The target is a bacterial ferredoxin: MKVPVIEASDCILCEVCSEVAPSVFQLSDLGYVEIIEMSNYPENEINEAIKNCPKDCISWKEEPL

The starting binder is an antibody Fv: VH: QVQLVQSGAEVKKPGSSVKVSCKASGGSILEGIFSWVRQAPGQGLEWMGWIFHVIDDTNYAQKFQGRVIITADESSNTAYMELNSLKSEDTAVYYCAKDLMIYDSSGRLTGYGGLAIWGQGTMVTVSS VL: DIVLTQTPLSLPVSLGDQASISCRSSQSLYRPYVPTQLHWYLQKPGQSPKLLIYKVSNRASGVPDRFSGSGSGTDFTLKISRVEAEDLGVYFCSQRDFDGRITFGAGTKLELK

Backbone model:
């Protein structure tokens, strides 16, 4: 199955991903973007976040079953 | 509330370096984004760069790339700005500042605003 | 870098006047989905800058409601409905661009006639 990943070191903290897909991308207490672990990721919202990320920080990764 | 206290004024020769400190209290240097901004006498504000220490990320203004180094030390809860190869036009007040962290009604961090918390400034004078 | 042009550079007023300060960016600050990172600061003589307005129109904590911000794209405005003595000083706009870098306008000095 595929899961979203974020390259935090490339992120400029523009808030696009957390605005587009707030169930998936949230700010931690320290202020960096983290991905909320879940069994079924909403592909349409995540694909929209990928499209709109100004630094291309978000991608899909295949995980072992 | 977070407070930022900076090191004292410095007088430097051209060609030398300066390192200004910014100690945080009432909050951690790991929380959010810290910028350095300078102001030459009678002039406007000029952003130099920021550090997001928890993920070891920095961003510099193009003008200062290669001359400025912004660091932080978790154990002392202090950020630093080092400016190398000083010239007379580097004479300015140097400020550290922290981004506003915006919370929703449940207390969750949802975003950032502008520079909400400022240090008192550090005068750096470069003269021969 | 995005250049912010403030007008006027000097704004003489009488106490009780309405004041309006313009900030124009060299490029649109619009990005889908997110509020625009356009902010306003006041710097009084001998003091550090103070955040007044963040993300175009939101007042920072403790800022009186006589201050308001508006605008979109390239054109932004700070308004003061009734100028008080504590409002005198230099106003700066700032922005954070899509590379995460910050620039400031040159400032507008609000001063008594």
């Amino acid at each position: 199955m595929k899961v979203p990943v974020i390259e935090a070191s490339d992120c400029i903290l523009c808030e696009v991903c957390s605005e587009v897909a707030p169930s998936v991308f949230q700010l931690s207490d320290l202020g960096y973007v983290e991905i909320i672990e879940m069994s079924n990721y909403p592909e349409n919202e995540i694909n929209e976040a990928i499209k709109n990320c100004p630094k291309d920080c978000i991608s899909w990764k295949e995980e072992p079953l | 509330q977070v407070q930022l206290v900076q090191s004292g004024a410095e007088v430097k020769k051209p060609g030398s370096s300066v390192k200004v400190s910014c100690k945080a209290s009432g909050g951690s240097i790991l929380e959010g984004i810290f910028s350095w901004v300078r102001q030459a006498p009678g002039q406007g504000l000029e952003w130099m760069g920021w550090i997001f220490h928890v993920i070891d990320d920095t961003n510099y203004a193009q003008k200062f790339q290669g001359r400025v180094i912004i660091t932080a030390d978790e154990s002392s809860n202090t950020a630093y700005m080092e400016l190398n190869s000083l010239k007379s036009e580097d004479t300015a007040v140097y400020y550290c500042a922290k981004d506003l962290m915006i919370y929703d009604s449940s207390g969750r961090l949802t975003g950032y605003g502008g520079l909400a918390i400022w240090g008192q400034g550090t005068m750096v004078t470069v003269s021969s | 870098d995005i250049v912010l042009t403030q007008t006027p550079l000097s704004l003489p007023v009488s106490l009780g006047d309405q004041a309006s300060i313009s900030c124009r960016s060299s490029q649109s600050l619009y990005r889908p989905y997110v509020p625009t990172q356009l902010h306003w600061y006041l710097q009084k003589p001998g003091q550090s800058p103070k955040l007044l307005i963040y993300k175009v129109s939101n007042r920072a904590s403790g800022v009186p409601d006589r201050f308001s911000g508006s605008g979109s794209g390239t054109d932004f405005t700070l308004k003061i409905s009734r100028v008080e003595a504590e409002d005198l000083g230099v106003y700066f706009c700032s922005q954070r661009d899509f590379d995460g870098r910050i620039t400031f306008g040159a400032g507008t000095k609000l001063e008594l006639k």

The site centers on the target's loop from C11 to E15, flanked by the stretch from Q26 to Y32, which meets the heavy chain, and by V16, V20, E48, N52 and P54, which meet the light. Numbering runs sequentially along each chain, not by an antibody scheme. Every structure and binding effect here is computed, not measured. Each variant is compared with the reference, our best design so far.

Take F to Y at heavy position 34 with D to N at heavy 104, where neither original residue steadily touches the target. Would you expect binding to rise or fall? Rise, most likely, and this becomes the reference. The new residues make no steady contact either, so the interface does not explain the gain, and neither mutation can be credited alone.

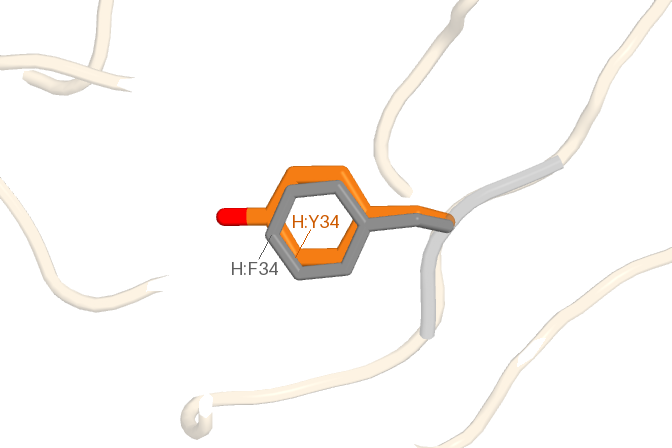
F to Y at heavy 34, with no target residue near enough to draw; close-ups show old side chains in gray, new in orange and target residues in blue. In every panel, a dashed line is a polar contact in that particular model; the text counts only contacts that most of the models share.

Now try G to M at heavy 32 with I to L at heavy 55. The glycine's backbone hydrogen-bonds to that of target L30, and the isoleucine rests against target A8 and Y32. Keep, cut or indifferent? Indifferent: predicted binding is flat, and the reference stays. Those contacts survive and methionine adds target G31, among other new contacts, to no evident benefit.

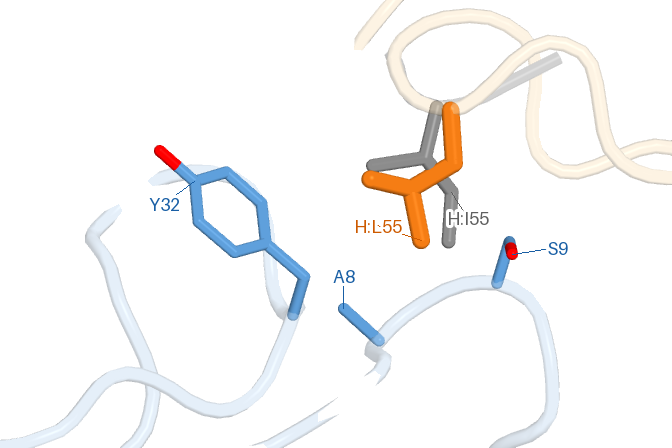
I to L at heavy 55, beside target A8, S9 and Y32.

Heavy R108 hydrogen-bonds to target Q26 and the backbone of L27. How does predicted affinity respond to R to E at this position? It falls sharply, and the complex can no longer be modelled reliably. Glutamate probably fails to replace arginine's long reach and hydrogen-bond donors, while bringing negative charge to an acidic target.

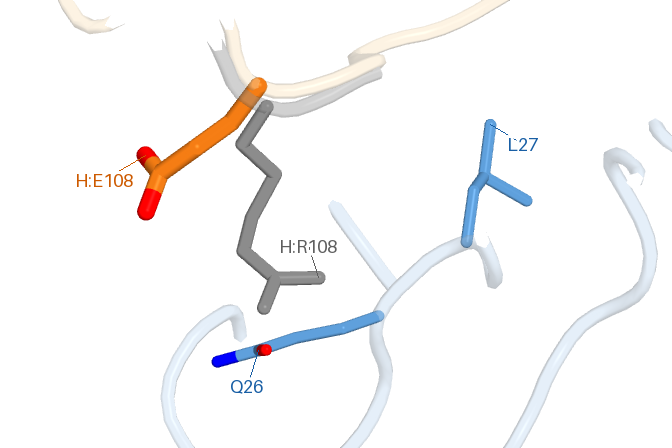
R to E at heavy 108, laid onto the reference pose near target Q26 and L27.

Light D97 only grazes target I12. Should D to F at this position raise or lower binding? Lower it greatly, the prediction says, leaving no dependable arrangement of the complex. So faint a contact explains little; perhaps the aspartate supports its own loop's shape.

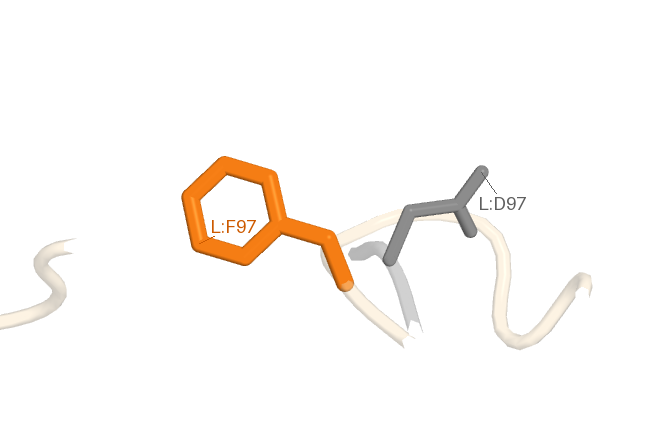
D to F at light 97, laid onto the reference pose, with no target residue near enough to draw.

Heavy I33 sits against target L13. What is your call on I to Y here? Cut: predicted binding is far worse, and the binder's placement becomes uncertain. A large ring may not fit where compact isoleucine meets the leucine.

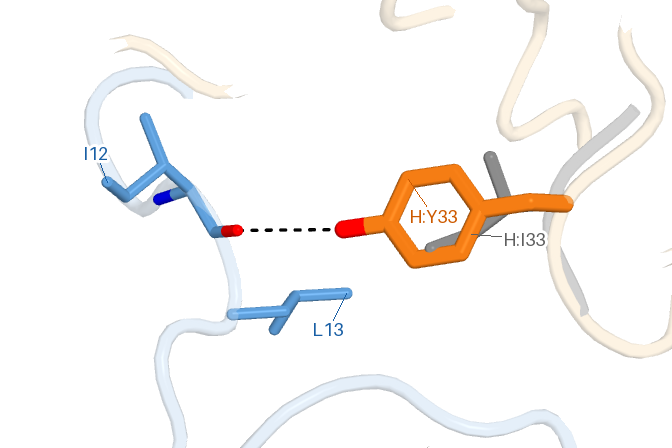
I to Y at heavy 33, beside target I12 and L13.

Heavy Y112 lies against target L13 and G31, hydrogen-bonding to G31's backbone and, through its own backbone, to E15. What happens to predicted affinity with Y to D there, plus D to A at light 97, the residue skimming target I12? It plunges, and no trustworthy structure emerges. A carboxylate beside target L13 and E15 seems unfavorable, but either mutation could be responsible.

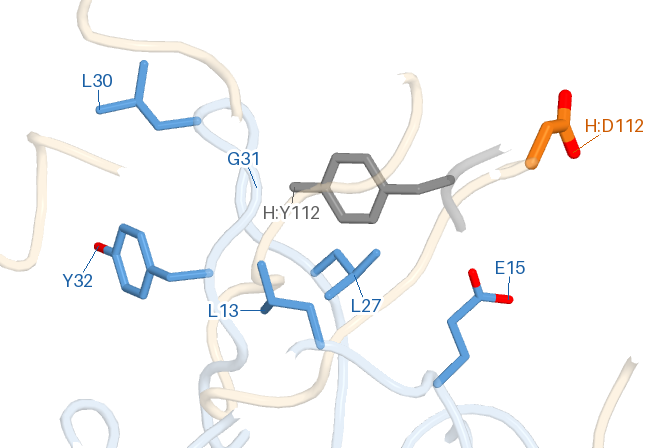
Y to D at heavy 112, laid onto the reference pose near target L13, E15 and G31.

Light R31 touches target P54 and hydrogen-bonds to the backbone of N52. Would R to Y here strengthen or weaken binding? Strengthen it, most likely, and we have a new reference. Tyrosine preserves both interactions and also meets target V16, while light F98 settles against target C14 and P54. An aromatic ring plausibly suits this nonpolar patch better than a charge.

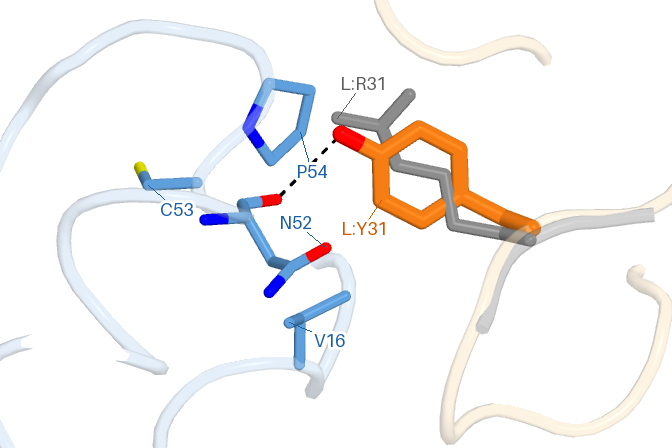
R to Y at light 31, among target V16, N52, C53 and P54.

Heavy E31 leans on target L30. Do we keep or cut E to Q here, or is it a toss-up? A toss-up: predicted binding holds, and the reference stands. Glutamine retains the contact and hydrogen-bonds to the backbone of target D29, perhaps merely replacing a bond to water.

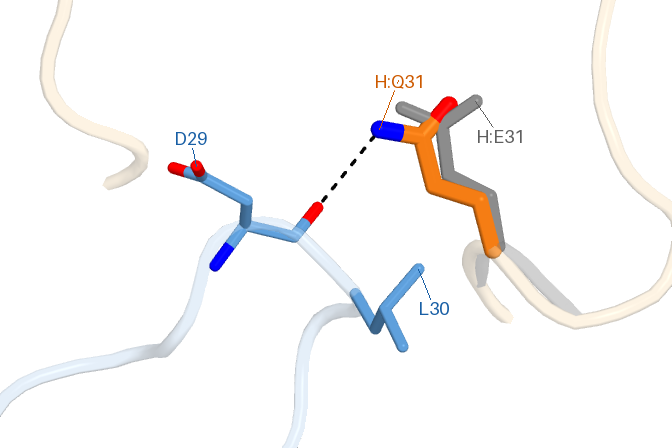
E to Q at heavy 31, beside target D29 and L30.

Light Q37 just brushes target E15. Where does Q to H at this position take predicted affinity? It holds steady, so glutamine stays. Histidine only skims target C14 and E15, apparently too lightly to matter.

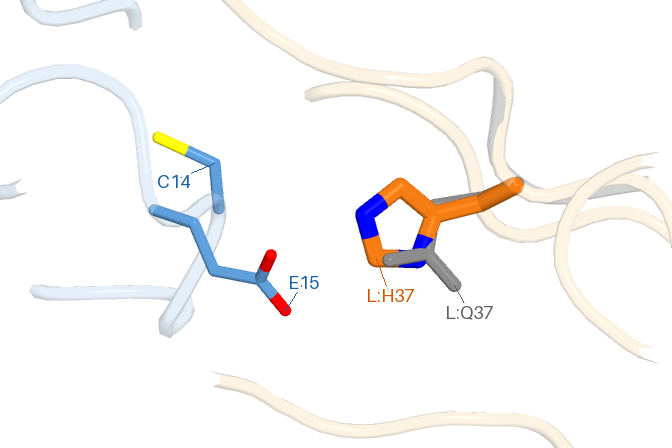
Q to H at light 37, near target C14 and E15.

Light G100 makes glancing contact with target I12. Should binding go up or down with G to D here? Far down, by prediction. Aspartate presses against I12, light R96 loses its hydrogen bond to that residue's backbone, and light Y33 and V34 lose packing against target E48 and E15, respectively. A charge against a hydrophobic side chain may unsettle the light chain's fit.

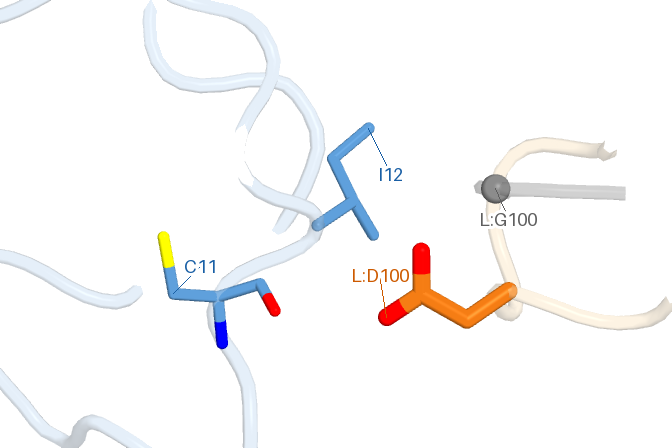
G to D at light 100, beside target C11 and I12.

Consider R to N at heavy 108 with Y to A at light 33. The arginine hydrogen-bonds to target Q26; the tyrosine touches target V20, E48 and N52 and hydrogen-bonds to E48. What is your verdict? Cut: modelled binding worsens greatly. Asparagine finds no steady partner, alanine reaches only target V16, and light Y31 loses its hold on target V16 and N52. Both shorter side chains probably cost something, though we cannot divide the blame.

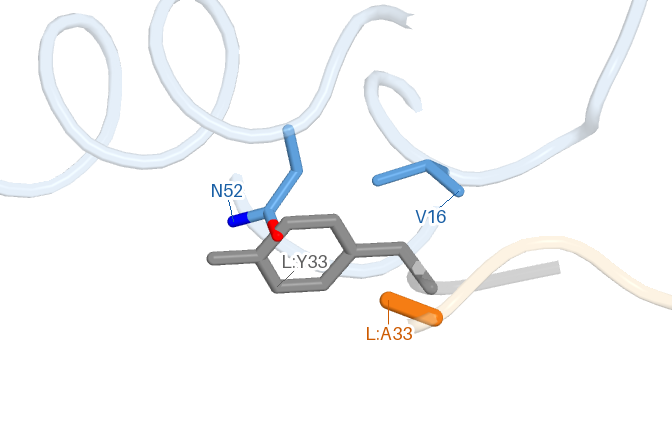
Y to A at light 33, with the earlier binder laid onto the new pose near target V16 and N52.

Return to heavy Y112, which engages target L13, E15 and G31. How does predicted affinity change with Y to L? Hardly at all, and the reference remains. Leucine keeps only the backbone hydrogen bond to E15; light F98 loses its contacts, while heavy F52 gains target L30. The ring appears dispensable, at least with a nonpolar replacement.

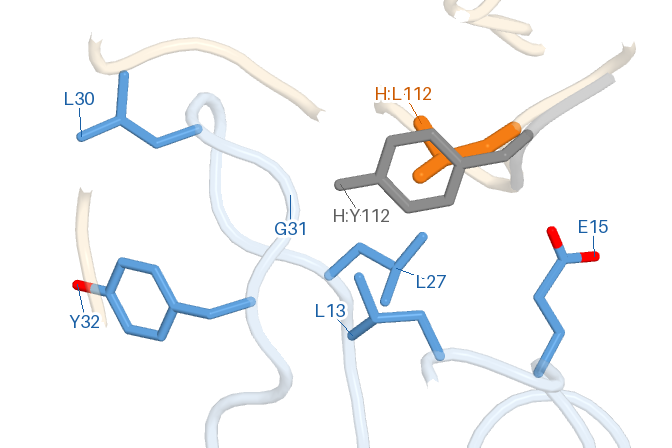
Y to L at heavy 112, near target L13, E15 and G31.

Next is D to K at heavy 57, which grazes target A8, S9 and C11, with G to A at light 100, which grazes target I12. Would you expect stronger or weaker binding? Neither, most likely, so the pair is set aside. Lysine hydrogen-bonds to the backbone of S9 and alanine nestles against I12. A small neutral side chain seems tolerable where aspartate was not, though the two mutations could offset each other.

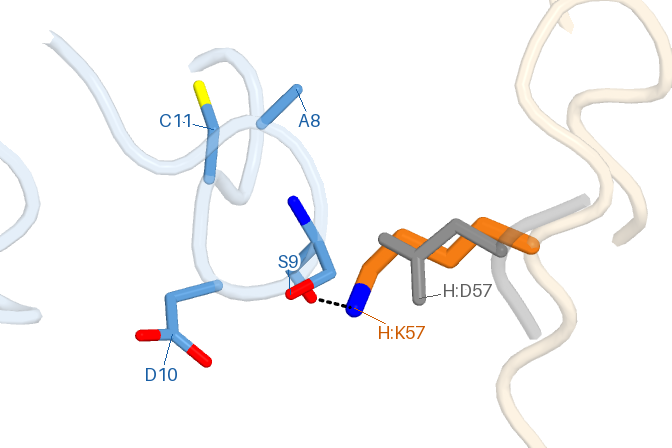
D to K at heavy 57, beside target A8, S9, D10 and C11.

Back at light Q37, on the fringe of target E15, would you keep or cut Q to R? Keep: predicted binding improves, making this the reference. Arginine reaches target C14, although light R96 loses its hydrogen bond to target I12. Extra length, and positive charge near an acidic surface, may both help, but no salt bridge to E15 appears.

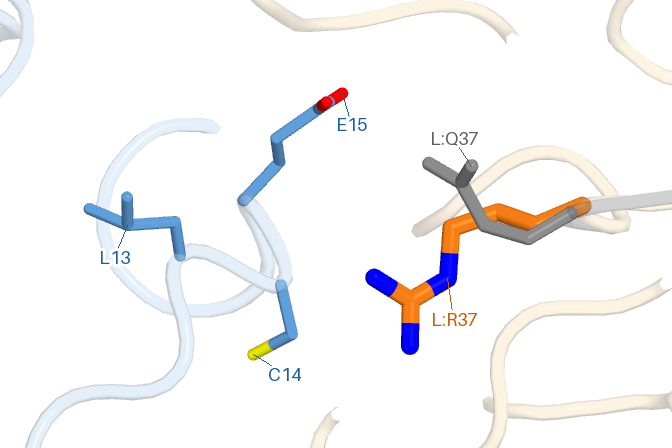
Q to R at light 37, beside target L13, C14 and E15.

On this reference, what does E to Q at heavy 31, which still rests on target L30, do to predicted affinity? It stays level, so glutamate remains. Glutamine again keeps L30 and bonds to the backbone of target D29, suggesting that the charge here matters little.

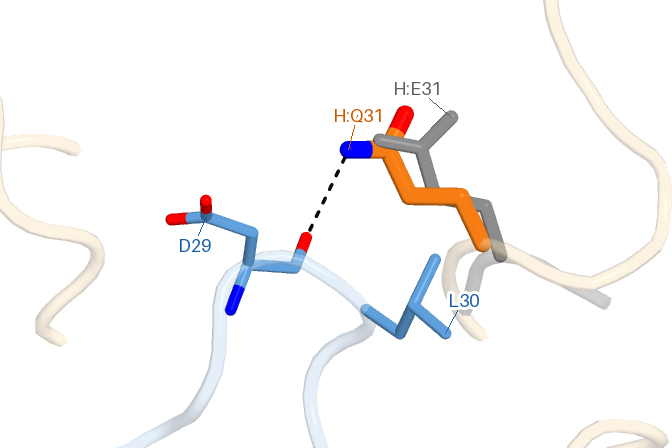
E to Q at heavy 31, with target D29 and L30.

The best design combines F to Y at heavy 34, D to N at heavy 104, R to Y at light 31 and Q to R at light 37. It is predicted to bind far better than the start, with a confidently modelled interface: VH: QVQLVQSGAEVKKPGSSVKVSCKASGGSILEGIYSWVRQAPGQGLEWMGWIFHVIDDTNYAQKFQGRVIITADESSNTAYMELNSLKSEDTAVYYCAKDLMIYNSSGRLTGYGGLAIWGQGTMVTVSS VL: DIVLTQTPLSLPVSLGDQASISCRSSQSLYYPYVPTRLHWYLQKPGQSPKLLIYKVSNRASGVPDRFSGSGSGTDFTLKISRVEAEDLGVYFCSQRDFDGRITFGAGTKLELK

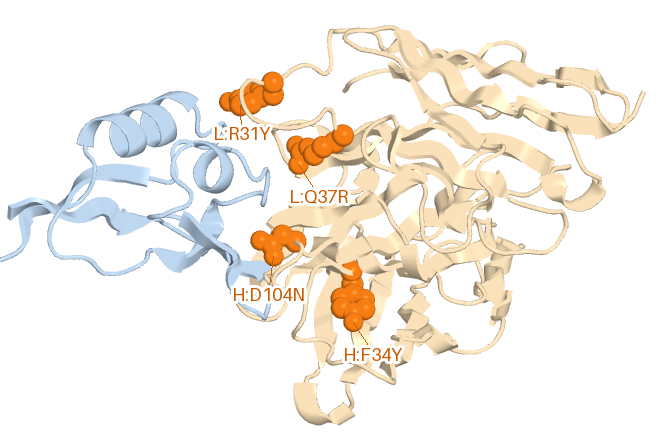
The final complex, with the target pale blue, the binder pale orange and the side chains that differ from the start as orange spheres.

So what does this target want? On the heavy chain, the predictions favor compact I33 against target L13, R108 donating a hydrogen bond to target Q26, and tyrosine or leucine at 112, along with the pair Y34 and N104. On the light chain, they favor an aromatic at 31 against target V16 and P54, arginine at 37 beside target C14, and retaining D97 and probably Y33. Heavy F52 and V54 around target Y32, and the salt bridges from light K55 to target E15 and light D99 to target K55, also carry the modelled interface but were never varied. The predictions discourage large rings at heavy 33 and light 97, and new acidic side chains at heavy 108, light 100 and possibly heavy 112.